# Interface mutations in a minibinder against LptA

The starting design was a 79-residue minibinder against LptA, a periplasmic lipopolysaccharide transport protein from Alphaproteobacteria.

Target: MRTFLLALFLTCLAAPLAWAQTAIGFGGVAHDASQQIEVTSDSLRVDQTSGNAVFIGDVIIIQGDLRMAAGEVTVIYGTGDTQEVQQVLAMGGVLLTRGDDAAEGEQAEYSVADGTVIMSGNVLVTQGRTTIAGDRLNIDLTTGNGTVEGRVRTILQPDGQ

Starting design: MRRFRVKVLSPEGKSLLLEFGSREEAEEFVEEVREEIRENPEEYRGVLIARNYLDKERRFFVYVNKPKVFLERFEFEEQ

Here is the predicted structure of the unmutated complex.
Amino acid sequence: MRTFLLALFLTCLAAPLAWAQTAIGFGGVAHDASQQIEVTSDSLRVDQTSGNAVFIGDVIIIQGDLRMAAGEVTVIYGTGDTQEVQQVLAMGGVLLTRGDDAAEGEQAEYSVADGTVIMSGNVLVTQGRTTIAGDRLNIDLTTGNGTVEGRVRTILQPDGQ
Amino acid sequence: MRRFRVKVLSPEGKSLLLEFGSREEAEEFVEEVREEIRENPEEYRGVLIARNYLDKERRFFVYVNKPKVFLERFEFEEQ
Repeated sequence: MRTFLLALFLTCLAAPLAWAQTAIGFGGVAHDASQQIEVTSDSLRVDQTSGNAVFIGDVIIIQGDLRMAAGEVTVIYGTGDTQEVQQVLAMGGVLLTRGDDAAEGEQAEYSVADGTVIMSGNVLVTQGRTTIAGDRLNIDLTTGNGTVEGRVRTILQPDGQ
Repeated sequence: MRRFRVKVLSPEGKSLLLEFGSREEAEEFVEEVREEIRENPEEYRGVLIARNYLDKERRFFVYVNKPKVFLERFEFEEQ
């Protein structure tokens, strides 16, 4: 009887959904997170309790060849004497570009200290003729490598020669 | 005439908000900062520079973190 096939089927269904991943490159080279971060926005608010900065309206963030556009961005500073940016939290529709690669989603988190970007919410990654859709994008900027997770779909545009 | 109003924003003085009388003055400051970073990259490691220009109100802000470095290397008055 095919009882083992049913159990195997349930196991396979769980495993692909839990770890559906596609490897990508993003920008191709190591990112130098010690570079200055430049920001423009329509308005700025500083949270008087935390000291964090909130940039609102057509926010553009540039650090070297990494560019992030968002509707709203919160910059979180570390504790202690360094006063360095720890995290950049973006929401309201996010477009991340680096070199010829682009990723868009609903929100993103750039961990400056860790050199990582996590993007979520209807993620779409474009690299040349390839478009990769998924639920979540994780980028390790120190290696230039990333993964798209969730219900991943890859769309390869035909060579139009 | 240039006017600077400096406000240390946050607990423990994590940032400076600088107000300029014109967009041109604010952009001149930003370019001076960029040149200073090129000449002294370790002093400004991971610095954040933000521009918030309210043209209709004629108020032009530049926000920087690392206030100690800026207070030591640039001349301006605290508010």

Every structure here, and every gain, loss or tie, was computed rather than measured.

Binder strand 3 and the preceding loop ran alongside the target, forming backbone hydrogen bonds with target S34, I37, V39 and S41. Binder L48, A50 and Y63 covered a largely hydrophobic surface, and binder R34 formed a salt bridge with target E38. This design served as the first lead. Below, residues belong to the binder unless labelled as the target's.

## 1. V47Y and I49V

Loop residue V47 rested against target Q36 and hydrogen-bonded to target I37, while I49, in strand 3, paired with target I37 and V39, all these bonds being between backbones. The candidate scored far below the current lead. No reliable binding mode emerged; either side chain may have disturbed the strand pairing.

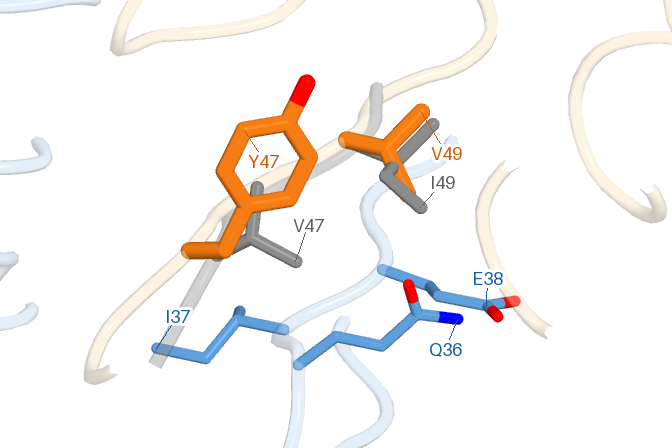
I49V and V47Y near target Q36, I37 and E38, with old side chains gray, new ones orange and target residues blue. In every panel, a dashed line is a polar contact in that particular model; the discussion ignores those that don't recur across predictions.

## 2. P67V and R73K

In helix 2, P67 grazed target Q83 and R73 had no lasting contact. The calculation strongly disfavored the pair and gave no dependable placement. Such sparse contacts did not explain the loss.

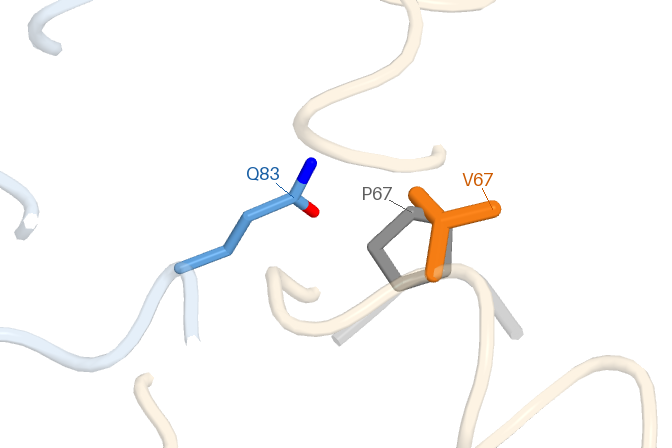
P67V beside target Q83.

## 3. V47A and N52R

V47 lay against target Q36; N52, in strand 3, hydrogen-bonded to the backbone of target S41 and D42 and touched target S43 and L44. This candidate ranked far worse. A47 kept its backbone bond but left target Q36, R52 lost target S41 and L44, and R45 and G46 released target S34. The pairing may have loosened at both ends.

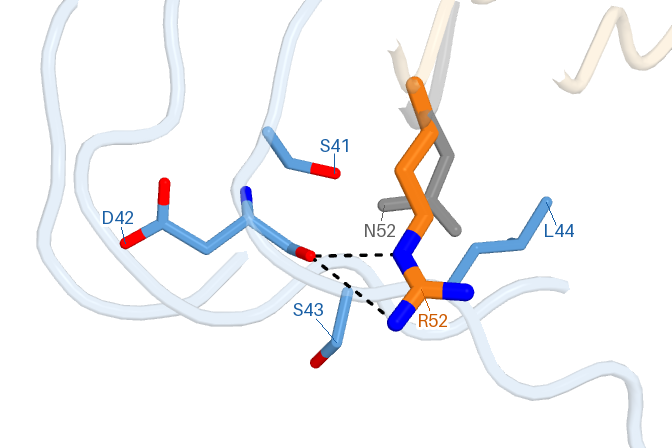
N52R with target S41, D42, S43 and L44.

## 4. K14G and K68R

Loop residue K14 brushed target S50, Y77, G78 and Q83, whereas K68, in helix 2, had no regular partner. The candidate scored above the current lead and replaced it. G14 only skimmed target Q83, R68 just reached target D81, and N52 traded its bond to target D42 for another to target S41. Glycine may have relieved crowding, although neither mutation was isolated.

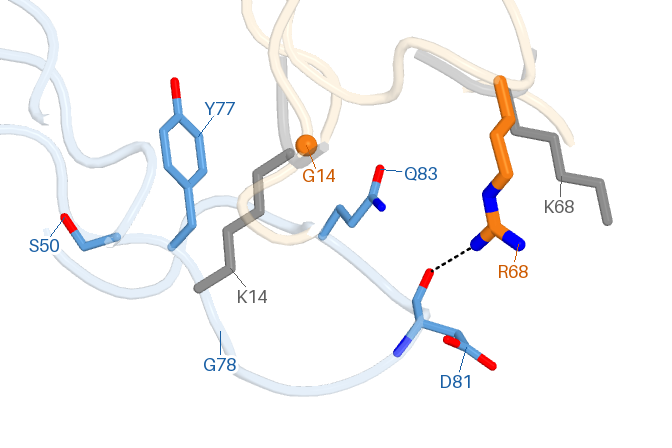
K14G and K68R with target S50, Y77, G78, D81 and Q83.

## 5. A50I and L54A

In strand 3, A50 sat against target V39 and F55, and L54 grazed target D42. The mutations were predicted to destabilize the complex severely, leaving its geometry uncertain. Isoleucine may have been too bulky for the space alanine filled.

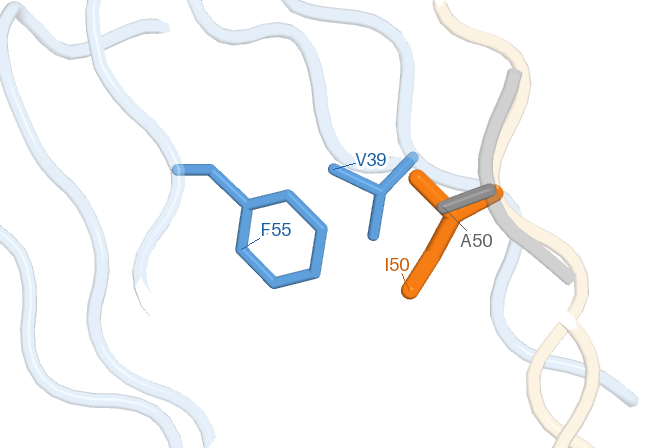
A50I facing target V39 and F55.

## 6. K7V, I49V and R68K

K7, in strand 1, lacked a steady partner, I49 paired with target I37 and V39, and R68 skimmed target D81. The candidate ranked far worse and could not be docked with confidence. I49V, shared with candidate 1, was a suspect, though lysine at 68 had been compatible with the starting pose.

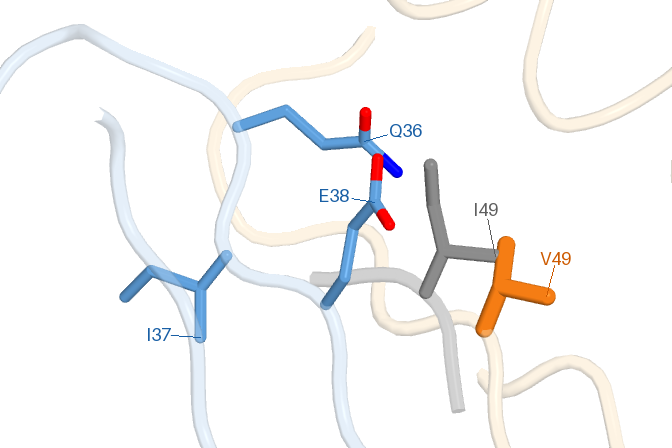
I49V near target Q36, I37 and E38.

## 7. I49L and R68N

These mutations again altered the strand-pairing I49 and the peripheral R68. The result scored far below the current lead, without a credible pose. Isoleucine combines β-branching, which suits strands, with more bulk than valine; position 49 may need both.

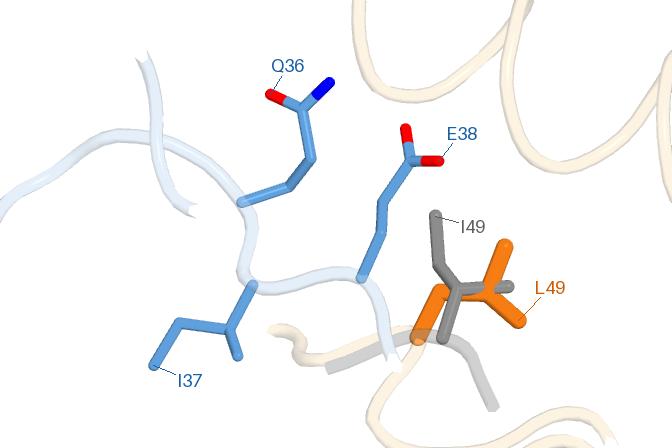
I49L, laid onto the earlier design's pose, near target Q36, I37 and E38.

## 8. E12L and N52M

E12, in strand 1, had no persistent contact, and N52 hydrogen-bonded to target S41. The calculation favored this candidate, which became the current lead. M52 lay against target S43, L44 and F55, plausibly replacing polar bonds with hydrophobic burial. L12 grazed target V46 and Q48, R45 gained a salt bridge to target E84, and Y63 left target V46.

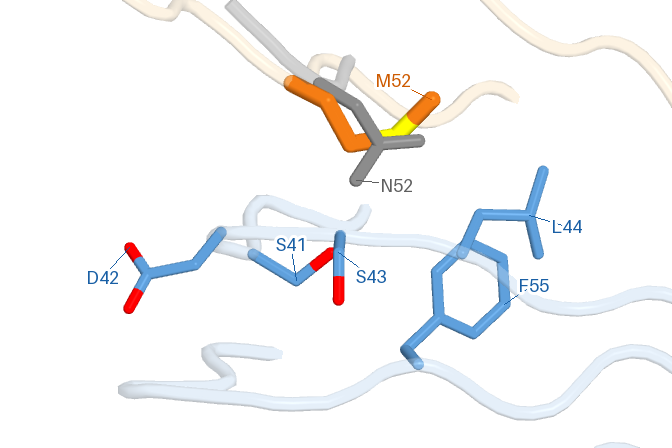
N52M with target S41, D42, S43, L44 and F55.

## 9. R45P and Y63F

Loop residue R45 held the salt bridge to target E84; Y63, in strand 4, touched target L44 and F55 and hydrogen-bonded to target Y77. Together the mutations ranked far worse. P45 merely brushed target S34, and F63 contacted target L44, A53, F55 and Y77 but lacked the bonding hydroxyl. Either polar loss could have mattered, and a new bond from G14 to target Q83 evidently did not compensate.

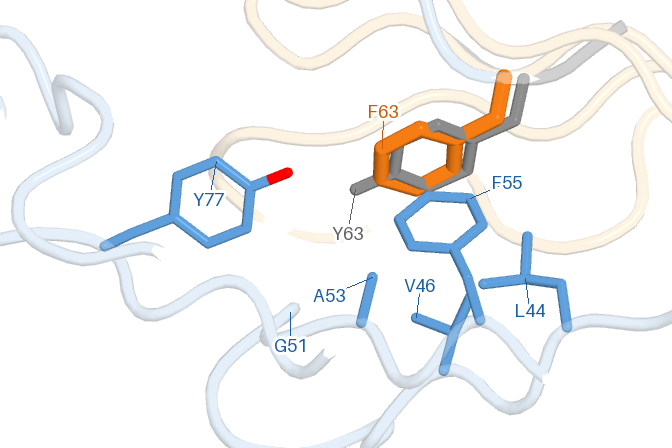
Y63F among target L44, V46, G51, A53, F55 and Y77.

## 10. L12A, I37F and L48Y

L12 grazed target V46 and Q48, I37 in helix 1 met target Q36, and L48 in strand 3 nestled among target I37, V39, V75 and V85. Heavy destabilization was predicted, with no trustworthy arrangement. A large, hydroxyl-bearing ring probably suited that aliphatic pocket poorly, though the other mutations may have contributed.

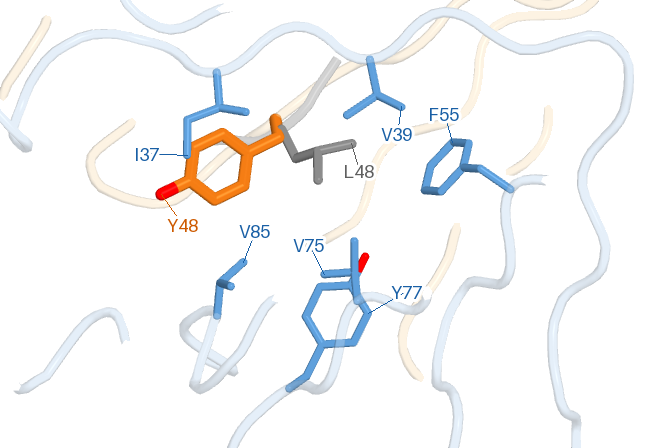
L48Y among target I37, V39, F55, V75, Y77 and V85.

## 11. L12E, R45H and A50V

L12 lightly touched target V46 and Q48, R45 paired with target E84, and A50 faced target V39 and F55. The candidate scored far lower, and its placement was unresolved. As in candidate 5, enlarging position 50 may have pushed the strands apart.

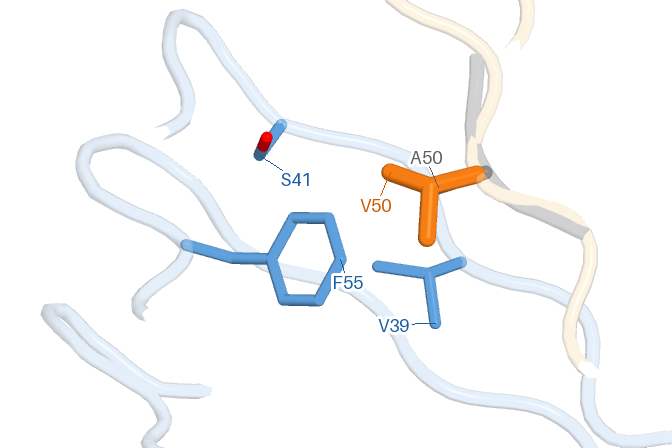
A50V, laid onto the earlier design's pose, with target V39, S41 and F55.

## 12. R45F and Y63F

R45 supplied the salt bridge to target E84, and Y63 the hydrogen bond to target Y77. The calculation strongly disfavored this combination and found no convincing complex. Phenylalanine could form neither bond, but the two effects were again inseparable.

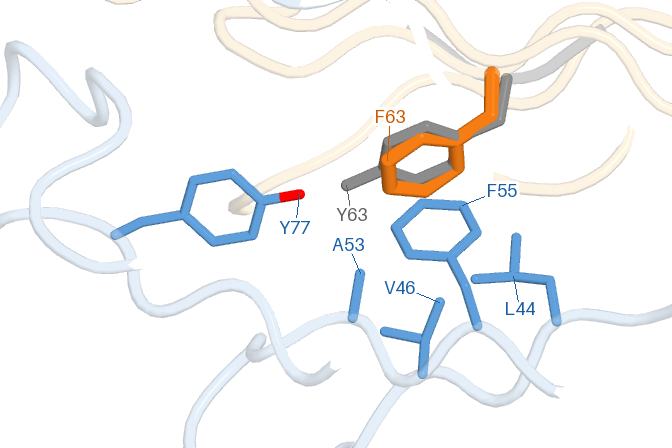
Y63F with target L44, V46, A53, F55 and Y77.

## 13. M52D and Y53N

M52 covered target S43, L44 and F55, while its strand neighbor Y53 brushed target S41. The candidate ranked far worse, with no well-defined pose. Aspartate would plausibly put a charge against hydrophobic residues and near the acidic target D42.

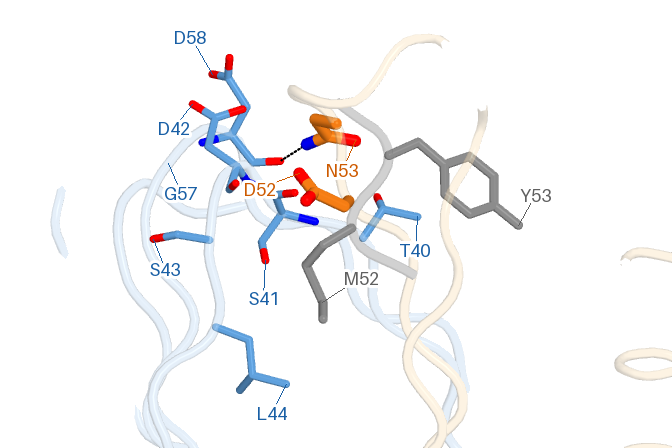
Y53N and M52D with target T40, S41, D42, S43, L44, G57 and D58.

## 14. P67V and E75P

Neither P67 nor E75, in strand 5, had a steady target contact in the current lead. The candidate scored below that lead. Both positions stayed off the interface, although L9, G46 and Y63 gained contacts with target V46, S34 and Y77, respectively. Contacts did not explain the decline; proline may have strained the strand.

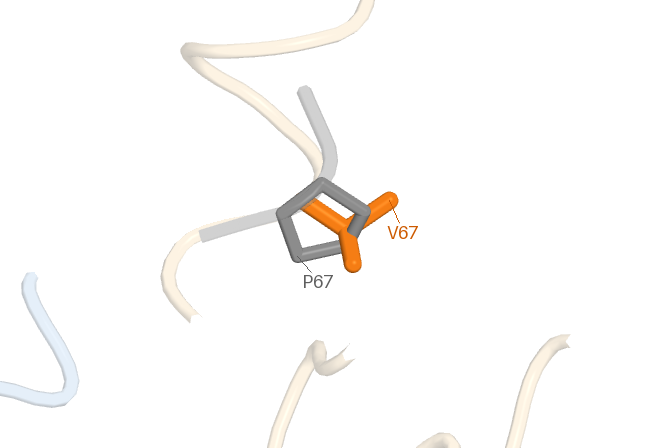
P67V, with no target residue close enough to be drawn.

## 15. P11E, E36D and D55E

P11 in strand 1, E36 in helix 1 and D55 in a loop all lacked lasting target contacts. The trio was predicted to stabilize the complex and was carried forward. None of the new residues engaged the target, and R45 lost its salt bridge to target E84, which was thus apparently dispensable. Any benefit was presumably indirect.

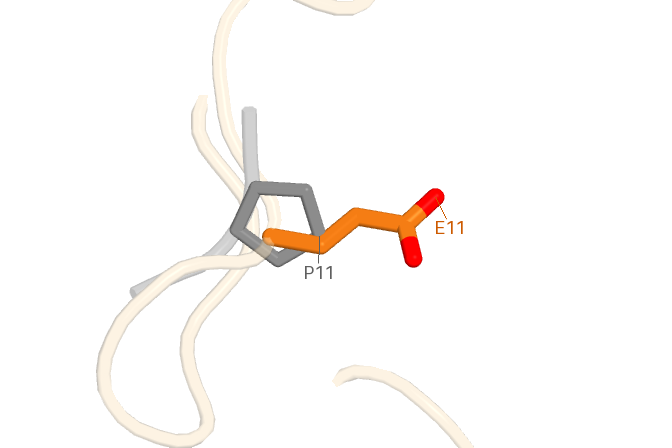
P11E, with no target residue near enough to be shown.

## 16. G14N, R34Y and N65W

G14 skimmed target Q83, R34 in helix 1 paired with target E38, and loop residue N65 touched target Y77 and hydrogen-bonded to the backbone of target Q83. This candidate ranked worse. N14 grazed target G51, Y34 met target E38 without charge pairing, and W65 spread over target Y77, Q83, E84 and V85, while L48 lost target V85. The added bulk seemingly did not repay the lost polar bonds.

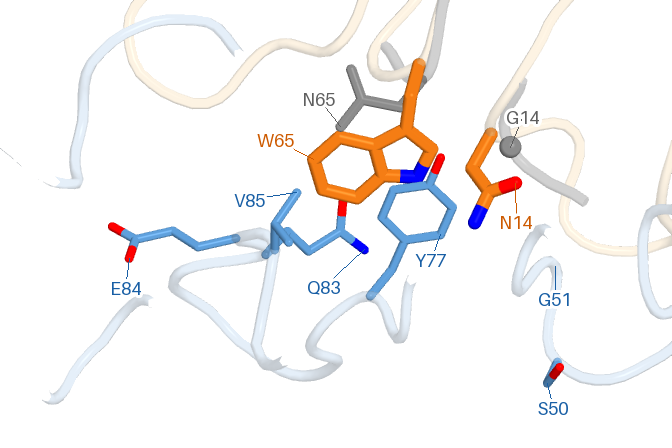
N65W and G14N with target S50, G51, Y77, Q83, E84 and V85.

## 17. L12E and R51Q

L12 no longer had a regular partner; R51, in strand 3, paired with the backbone of target V39 and S41 and leaned on target T40. The candidate scored about level with the current lead, which was retained. E12 made no steady contact, Q51 lost target T40 but kept the backbone bonds, and K66 gained a salt bridge to target E84. Position 51 probably contributed mainly through its backbone.

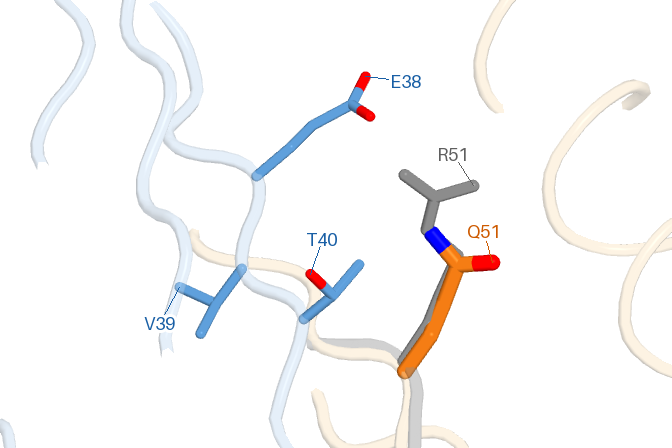
R51Q beside target E38, V39 and T40.

## 18. L48G and M52A

L48 filled the pocket of target I37, V39, V75 and V85, and M52 covered target S43, L44 and F55. The calculation heavily disfavored these truncations and yielded no reliable pose. They likely removed much of the hydrophobic contact anchoring strand 3.

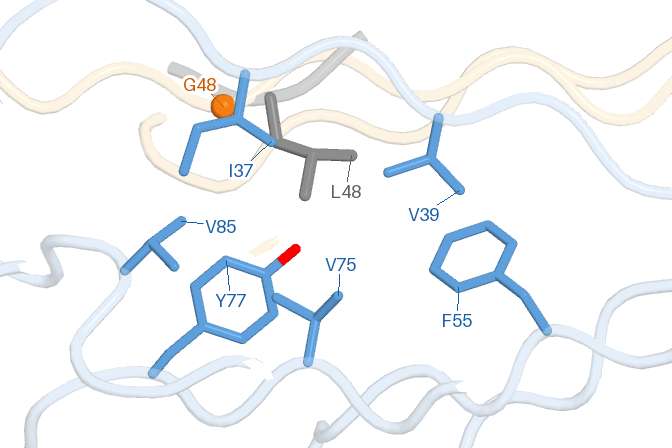
L48G among target I37, V39, F55, V75, Y77 and V85.

## 19. V8S and L12E

Neither V8 nor L12, both in strand 1, steadily touched the target. The candidate ranked better and became the current lead. S8 stayed off the interface, but E12 lay against target V46 and hydrogen-bonded to target Q48. S15 and K66 engaged target Q83, and K66 formed a salt bridge with target E84. Because E12 had made no such contacts in candidate 17, V8S may have helped reposition this region.

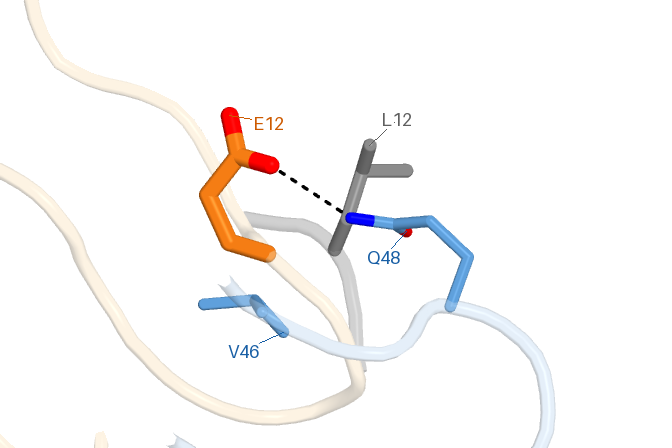
L12E with target V46 and Q48.

## The final design

Candidate 19 was the overall best and ranked far better than the start, with a confidently predicted interface. It carried V8S, P11E, K14G, E36D, N52M, D55E and K68R, position 12 having returned to glutamate.

Final design: MRRFRVKSLSEEGGSLLLEFGSREEAEEFVEEVREDIRENPEEYRGVLIARMYLEKERRFFVYVNKPRVFLERFEFEEQ

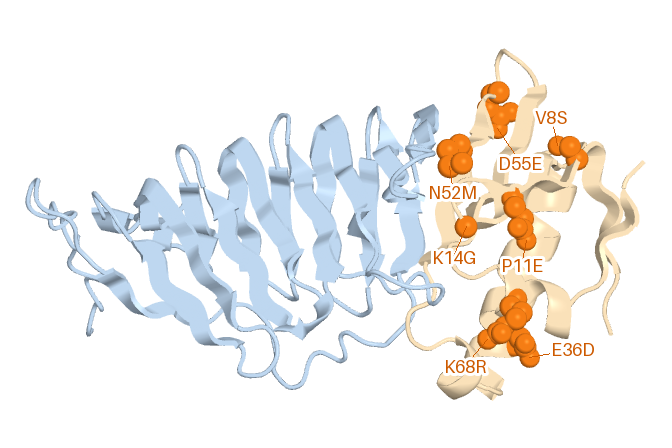
The whole final complex, with the target pale blue, the binder pale orange and side chains that differ from the start as orange spheres.

## What the predictions favor

Mutations always came in groups, so individual preferences remain inferences. The predictions favored a binder segment whose backbone, at positions 46, 47, 49 and 51, pairs with target S34, I37, V39 and S41, retaining valine at 47 and isoleucine at 49. Beside it they favored leucine at 48 in the aliphatic pocket, a small alanine at 50 against target V39 and F55, and a flexible, hydrophobic methionine at 52 over target L44 and F55. Tyrosine at 63 offered both a ring for that surface and a hydroxyl for target Y77.

Around the rim, the preferred design used polar partners: R34 for target E38, E12 for target Q48, S15 and N65 for target Q83, and K66 for target E84. Position 51 tolerated glutamine. The calculations argued against enlarging position 50, putting glycine or an aromatic ring at 48, placing a charge at 52, and trading the rim's polar bonds for aromatic bulk.